# Designing a minibinder for a bacterial heavy metal-associated domain

How does a small protein take hold of a surface that is both oily and charged? Our target, a bacterial heavy metal-associated domain-containing protein, offers a tryptophan and a leucine among lysines and an arginine. A binder has to cover the nonpolar side chains while leaving the polar groups around them with either partners or water.

The target sequence: MSKTYHVSGMKCDGCAKTVQEKLAAVKGVESAQVDLNKNQVTIEGNPWKLSLKRALKDTKYQLGSQV

The starting design, a 90-residue minibinder: SSMRDRIEDGAEKMKKKIKKEVRKKYKGKKKKAEAAEDAVDDAVIATVQEVGNKKVPVAEAAGETEAAVRAIIQEIVDKIEAKAQPIINA

Structure prediction before any mutation:
């Protein structure tokens, strides 16, 4: 199952990789693919959104609404 | 699904209630408050995963009745509250 979310705060070259790595580690995530130009991440799997938001807590990145 | 959205909404509301209690208890103790809030976040996620992953597929297969959805939410909220007690009292 694929869902795409807005992500704010991704400004630097390493931001996309950091976000991708943190979200990919969440239980239920099969893959996380960041599109920096669109400020979006596409999640494969069936994680809870709460888990995705927790993975980005205490970072400058913020998970937004589903596209 | 709308059931998963309702479950997350209920869990978030309980999380916010508990965090308000943590902030009141540990006023002026920033590091303790932050540690307790992190533990609440972890407890909320663990509970949603445990109950939701087990029961949501069953409820989806049975047609997502209002009674089943409310029962799942109530179990999650009750378990979050129970897990929060030792965190608040630590």

Nothing here is measured in a lab: the structures are computed, and every effect is judged from a model's assessment of the predicted interface.

At the start, the binder's first helix meets the target's loop at N46, P47 and W48, and the helix that follows. Its second helix runs from the target's W48 past L50, S51 and R54 to K57. In each round, a script makes changes to the baseline, the best design so far.

## Round 1: E8->S and D42->G

Together, E8->S and D42->G are predicted to diminish binding sharply. In the baseline, the binder's E8, on the first helix, lies against the target's W48, K49 and L50 and hydrogen-bonds to the K49 backbone. Its D42, on the second helix, forms a salt bridge with the target's R54.

The model cannot place the variant reliably, so we have no new contacts to read. Serine may be too short to do the glutamate's job, and glycine both removes a charge and tends to loosen a helix. Either could be responsible.

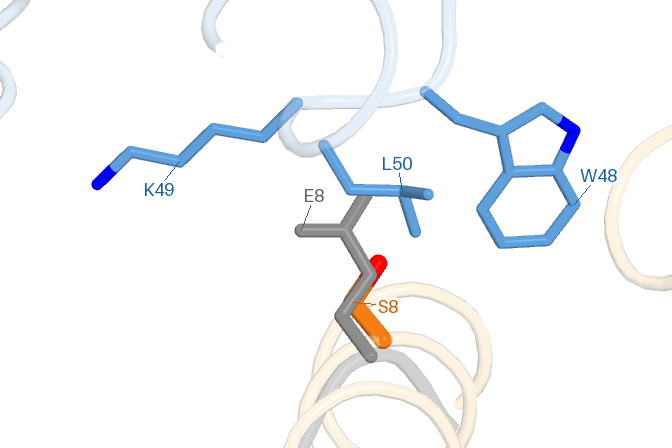
The binder's E8->S beside target W48, K49 and L50, with the old side chain in gray, the new one in orange and target residues in blue. Each close-up shows one of several predicted models, with close polar atoms joined by dashes; the text counts only contacts that most of the models share.

## Round 2: R4->Y and E12->Q

With R4->Y and E12->Q, both on the first helix, the design is less likely to bind, by the model. The binder's R4 rests on the target's W48 and hydrogen-bonds to N46 and to the backbone of N46 and P47. Tyrosine still lies against N46 and W48, but the hydrogen bonds are gone. Meanwhile, the binder's position 12 trades a salt bridge with the target's K53 for contact with L50. Polar interactions vanish at both positions, and this round cannot tell us which loss matters.

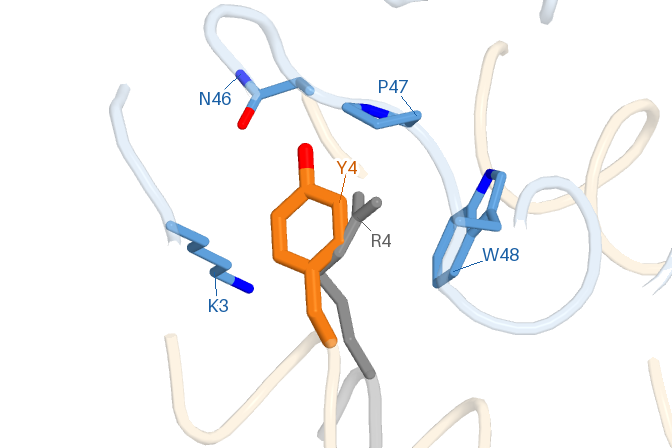
The binder's R4->Y with target K3, N46, P47 and W48.

## Round 3: A11->D

A11->D is predicted to diminish binding. This first-helix position only grazes the target's L50, before and after, so the contacts offer little explanation. Perhaps a carboxylate is costly so near a leucine, where it may lose water without gaining a partner. Aspartate also supports a helix less well than alanine does.

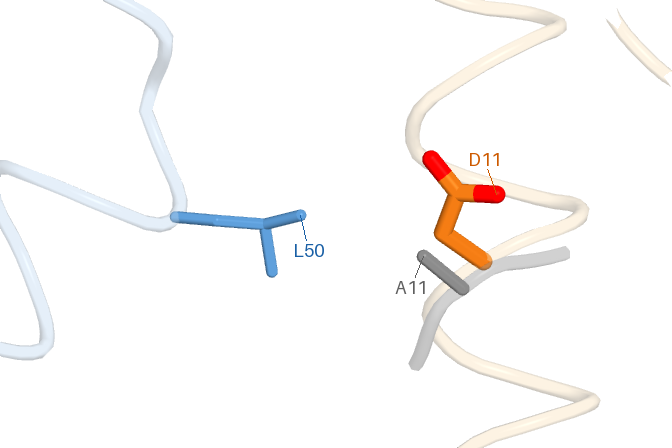
The binder's A11->D beside target L50.

## Round 4: K19->I

K19->I leaves predicted binding about where it was. The binder's K19, farther along the first helix, sits near the target's K57, and isoleucine makes no consistent contact. You might expect separating two positive charges to help. But flexible lysines can turn away into water, so there may be little repulsion to relieve. We keep the starting design.

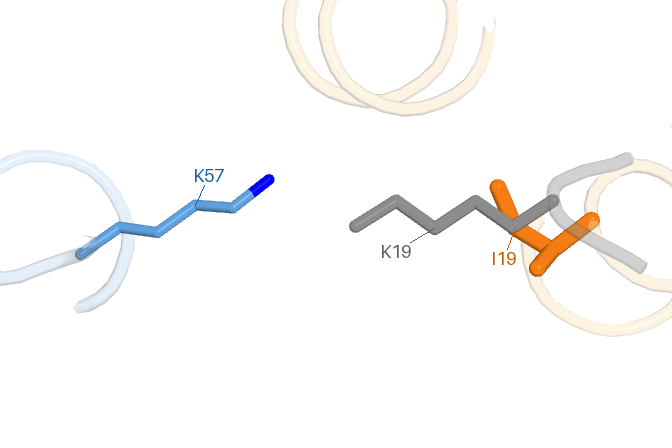
The binder's K19->I near target K57.

## Round 5: R4->T

On its own, R4->T makes the design less likely to bind, by the model. Threonine still touches the target's W48 but loses the hydrogen bonds to N46 and P47. Here we can assign the effect to a single position. Arginine carries hydrogen-bond donors at the end of a long arm, well suited to reaching a loop's backbone carbonyls, and threonine presumably falls short.

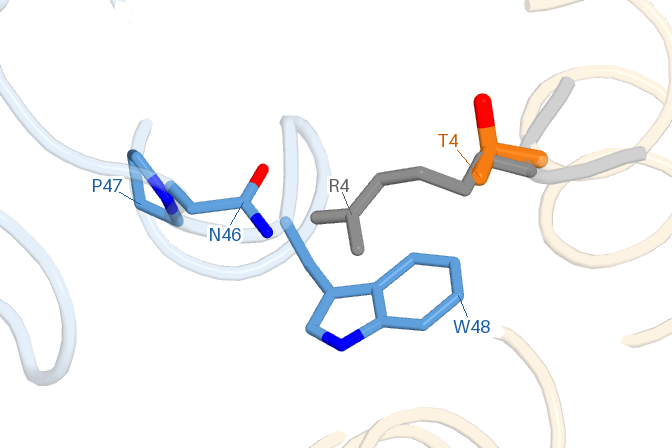
The binder's R4->T with target N46, P47 and W48.

## Round 6: D42->N

Predicted binding holds steady with D42->N. The binder's salt bridge to the target's R54 becomes a hydrogen bond to the same residue, so a neutral partner seems to be enough. That does not clear the glycine in round 1, which has no side chain to offer. The baseline keeps D42.

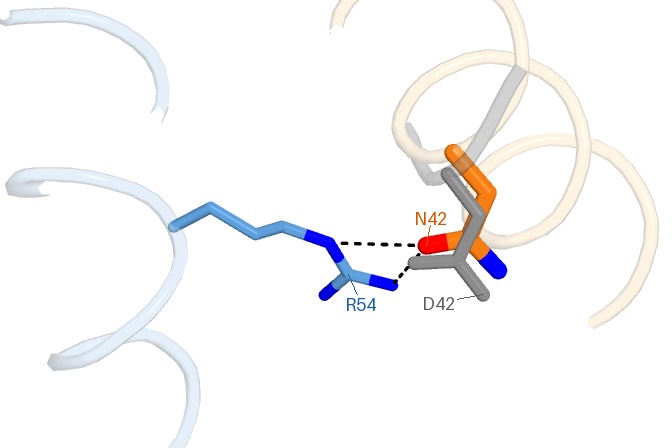
The binder's D42->N beside target R54.

## Round 7: E34->K and I45->V

E34->K and I45->V, both on the second helix, are together predicted to boost binding. The binder's E34 has no lasting contact with the target, whereas lysine forms a salt bridge with the target's D58. Valine, a methyl group smaller than isoleucine, keeps the contacts with the target's L50, S51 and R54.

The new charge pair is an appealing explanation, but a better fit by valine could contribute too, and neither is tested alone. Both changes enter the baseline.

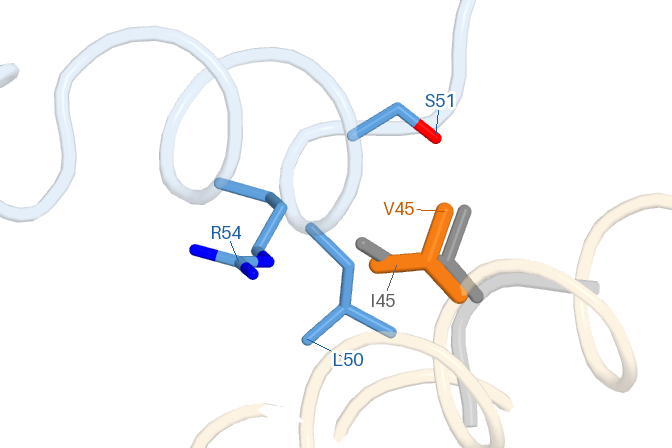
The binder's I45->V with target L50, S51 and R54.

## Round 8: R4->S and A11->K

The model finds the design much less likely to bind with R4->S and A11->K, and gives it no dependable position on the target. Serine probably cannot span the distance that the binder's R4 covers to the target's N46 and P47. Lysine at the binder's position 11 brings bulk and charge to where alanine just brushes the target's L50. Both are plausible costs, and we cannot separate them.

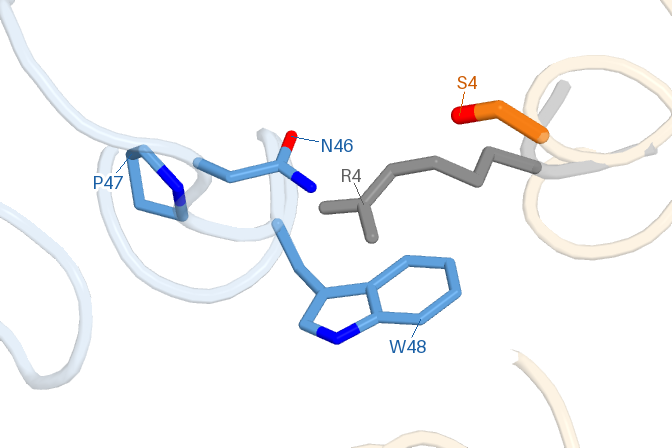
The binder's R4->S, with the variant laid onto the earlier design's pose, beside target N46, P47 and W48.

## Round 9: R4->D and I7->P

R4->D with I7->P is predicted to diminish binding severely. In the baseline, the binder's R4 and I7 both lean on the target's W48, while the variant yields no trustworthy arrangement. Aspartate cannot donate hydrogen bonds to backbone carbonyls as arginine does. Proline lacks a backbone NH and may distort the first helix just where it meets the tryptophan.

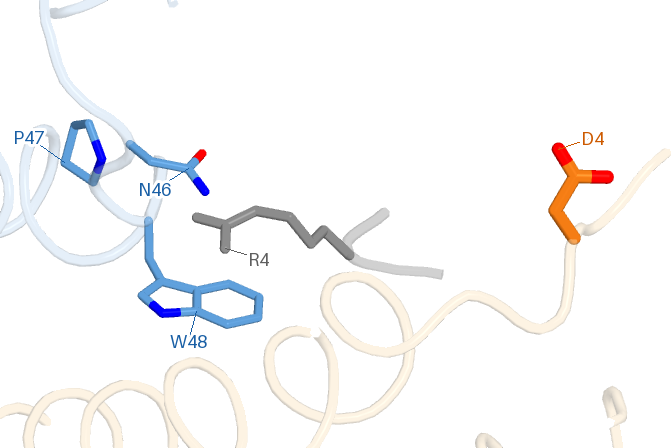
The binder's R4->D, with the variant laid onto the earlier design's pose, beside target N46, P47 and W48.

## Round 10: R4->E and V48->T

Combining R4->E and V48->T makes binding less likely, by the model. Glutamate stays against the target's W48 but gives up the hydrogen bonds to N46 and P47, much as threonine does in round 5. On the binder's second helix, T48 touches the target's W48 and L50 just as V48 does. The shape is similar, but a hydroxyl now faces nonpolar neighbours, which may add a cost of its own.

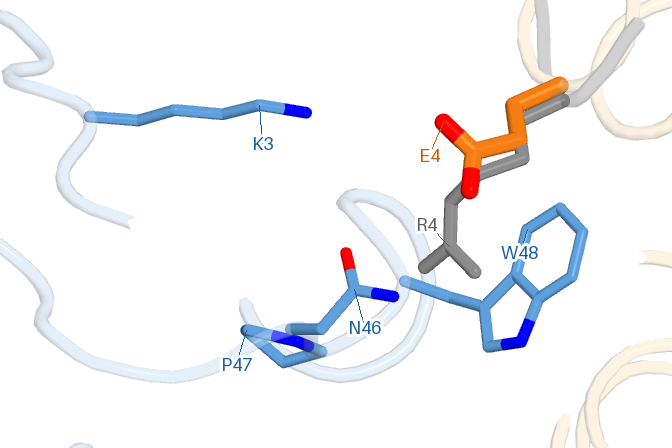
The binder's R4->E with target K3, N46, P47 and W48.

## Round 11: R4->K and G52->A

R4->K and G52->A look conservative, yet the pair is predicted to diminish binding greatly. Lysine keeps the positive charge, the contact with the target's W48 and a hydrogen bond to N46, but loses the bonds to the loop's backbone. At the binder's position 52, alanine presses against the target's W48, which glycine only skims.

Now look along the second helix: the binder's V45 loses the target's S51, its V48 loses L50, and its Q49 loses K27, a contact present in the current baseline. The added methyl may be wedging the helix away, although the lysine could also shift the binder.

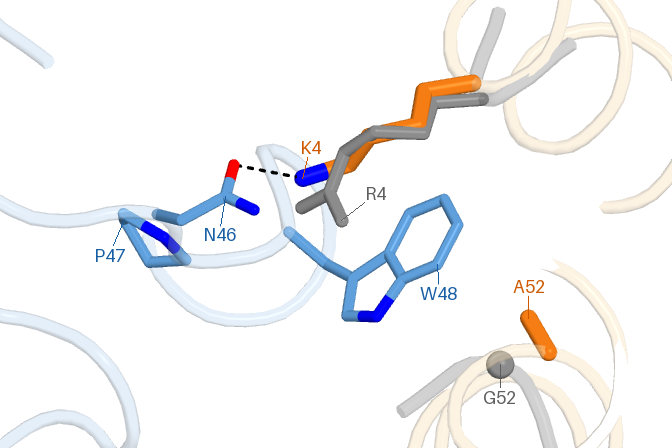
The binder's R4->K and G52->A with target N46, P47 and W48.

## Round 12: Q49->R

With Q49->R, the design is more likely to bind, by the model. The binder's Q49, on the second helix, touches the target's K27 and hydrogen-bonds to S51. Arginine keeps the K27 contact, drops the hydrogen bond and brings like charges together. These contacts do not explain the gain. Still, the change is made alone, so it earns the credit, and R49 joins K34 and V45 in the baseline.

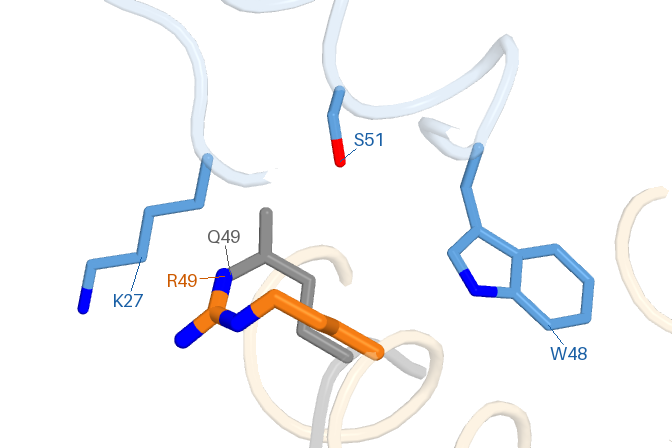
The binder's Q49->R with target K27, W48 and S51.

## Round 13: I7->V and N53->L

I7->V together with N53->L is predicted to diminish binding markedly. The binder's V7 still touches the target's W48, though with a smaller side chain. The binder's N53, on the second helix, hydrogen-bonds to that same tryptophan, and leucine makes no stable contact in its place. Remember that tryptophan has an NH in its ring and can use a polar partner. Losing that partner may be the cost here, but thinner packing from valine remains possible.

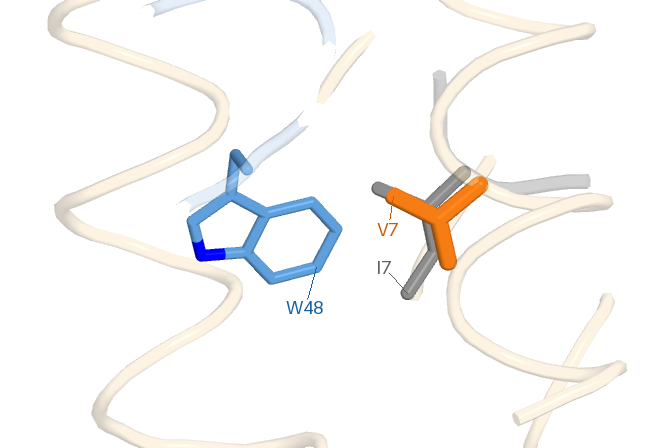
The binder's I7->V beside target W48.

## Round 14: E12->Q and N53->F

A design carrying E12->Q and N53->F is far less likely to bind, by the model. The binder's Q12 gives up the salt bridge to the target's K53, and its F53 neither hydrogen-bonds to the target's W48 nor settles against it. The binder's D41 also stops packing against the target's K57. A second hydrophobic replacement for N53 thus accompanies a large drop, though again it comes with another change.

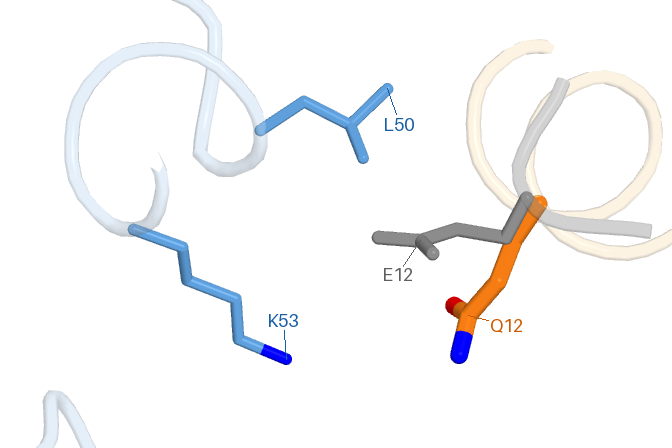
The binder's E12->Q with target L50 and K53.

## Round 15: E8->K and V44->Y

For E8->K with V44->Y, the model predicts greatly diminished binding and finds no convincing placement. In this baseline, the binder's E8 hydrogen-bonds to the backbone of the target's K49 and L50. A carboxylate suits the exposed NH groups at the start of a helix, and lysine cannot accept those bonds. Tyrosine may also crowd the target's L50, which the binder's V44, on the second helix, only lightly touches. Either could upset the interface.

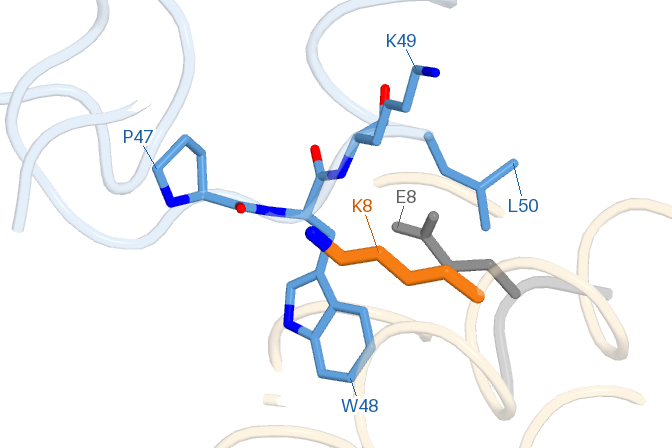
The binder's E8->K, with the variant laid onto the earlier design's pose, beside target P47, W48, K49 and L50.

## Round 16: E12->Q

By itself, E12->Q makes little difference to predicted binding. The salt bridge to the target's K53 disappears, leaving only glancing contact with L50 and K53, so that bridge seems dispensable. This points to N53->F as the main cost in round 14, which shares this baseline. It also casts suspicion on R4->Y in round 2, though the baseline differs there. We keep E12.

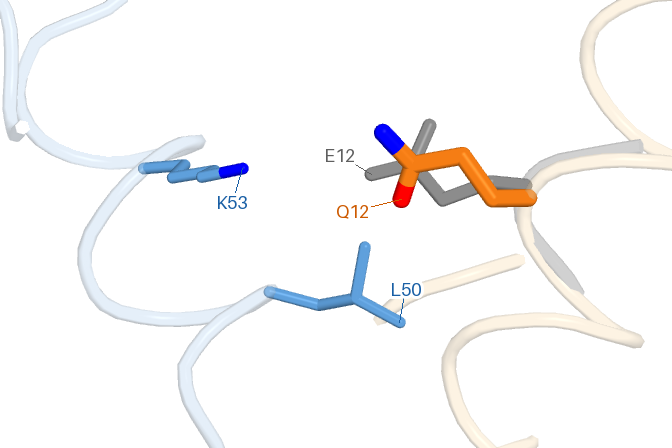
The binder's E12->Q with target L50 and K53.

## Round 17: K19->N and E37->S

With K19->N and E37->S, the design is about as likely to bind as the baseline, by the model. Asparagine removes the like charge near the target's K57, and the binder's position 37, on the second helix, skims K57 with either side chain. The binder's D41 loses its packing against the target's R54 without evident cost. This edge appears tolerant, and neither change is carried forward.

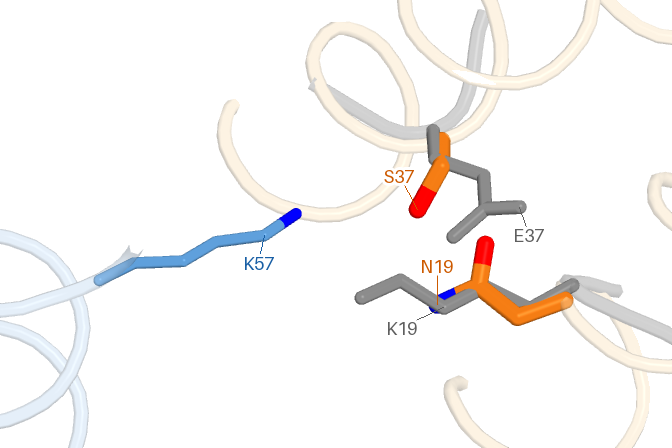
The binder's E37->S and K19->N near target K57.

## What this target wants from a binder

The best design is the one from round 12, carrying E34->K, I45->V and Q49->R. The model is confident of its interface and finds it far more likely to bind than the starting design.

The final sequence: SSMRDRIEDGAEKMKKKIKKEVRKKYKGKKKKAKAAEDAVDDAVVATVREVGNKKVPVAEAAGETEAAVRAIIQEIVDKIEAKAQPIINA

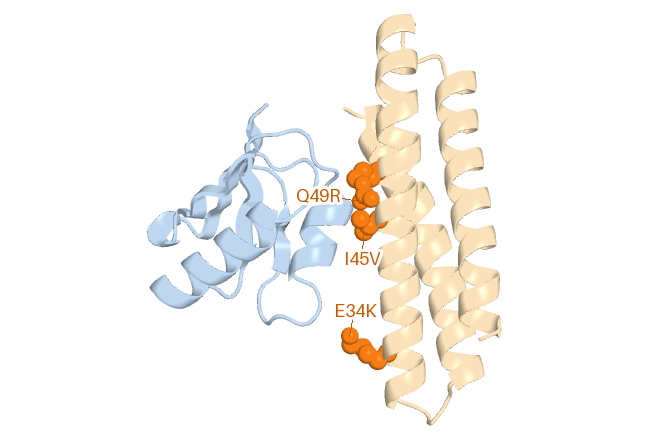
The whole final complex, with the target in pale blue, the binder in pale orange and the side chains that differ from the start as orange spheres.

The predictions favor a close nonpolar fit around the target's W48 and L50, supplied by the binder's I7, V45, V48 and V56, with precisely placed hydrogen bonds around it. They favor arginine at binder position 4 to reach the N46 and P47 backbone, and asparagine at 53 to partner W48. Glutamate at 8, meeting the K49 and L50 backbone, also looks important, though it is only ever changed alongside another residue.

Farther out, the predictions favor the binder's K34, facing the target's D58, in combination with V45. They also favor R49, for reasons the contacts leave unclear. The binder's D38 and D41 pair with the target's K57, but neither is tested. Not every charge pair counts: neutral amides serve about as well at binder positions 12 and 42, and removing the like charge at 19 brings no predicted gain.

As for what to avoid, the predictions argue against shortening the binder's R4, putting aspartate at 11, or making 53 hydrophobic. More tentatively, since the evidence comes from paired changes, they disfavor proline at 7, a polar side chain at 48, and extra bulk at 11, 44 or 52, where small residues sit close to the target's tryptophan and leucine.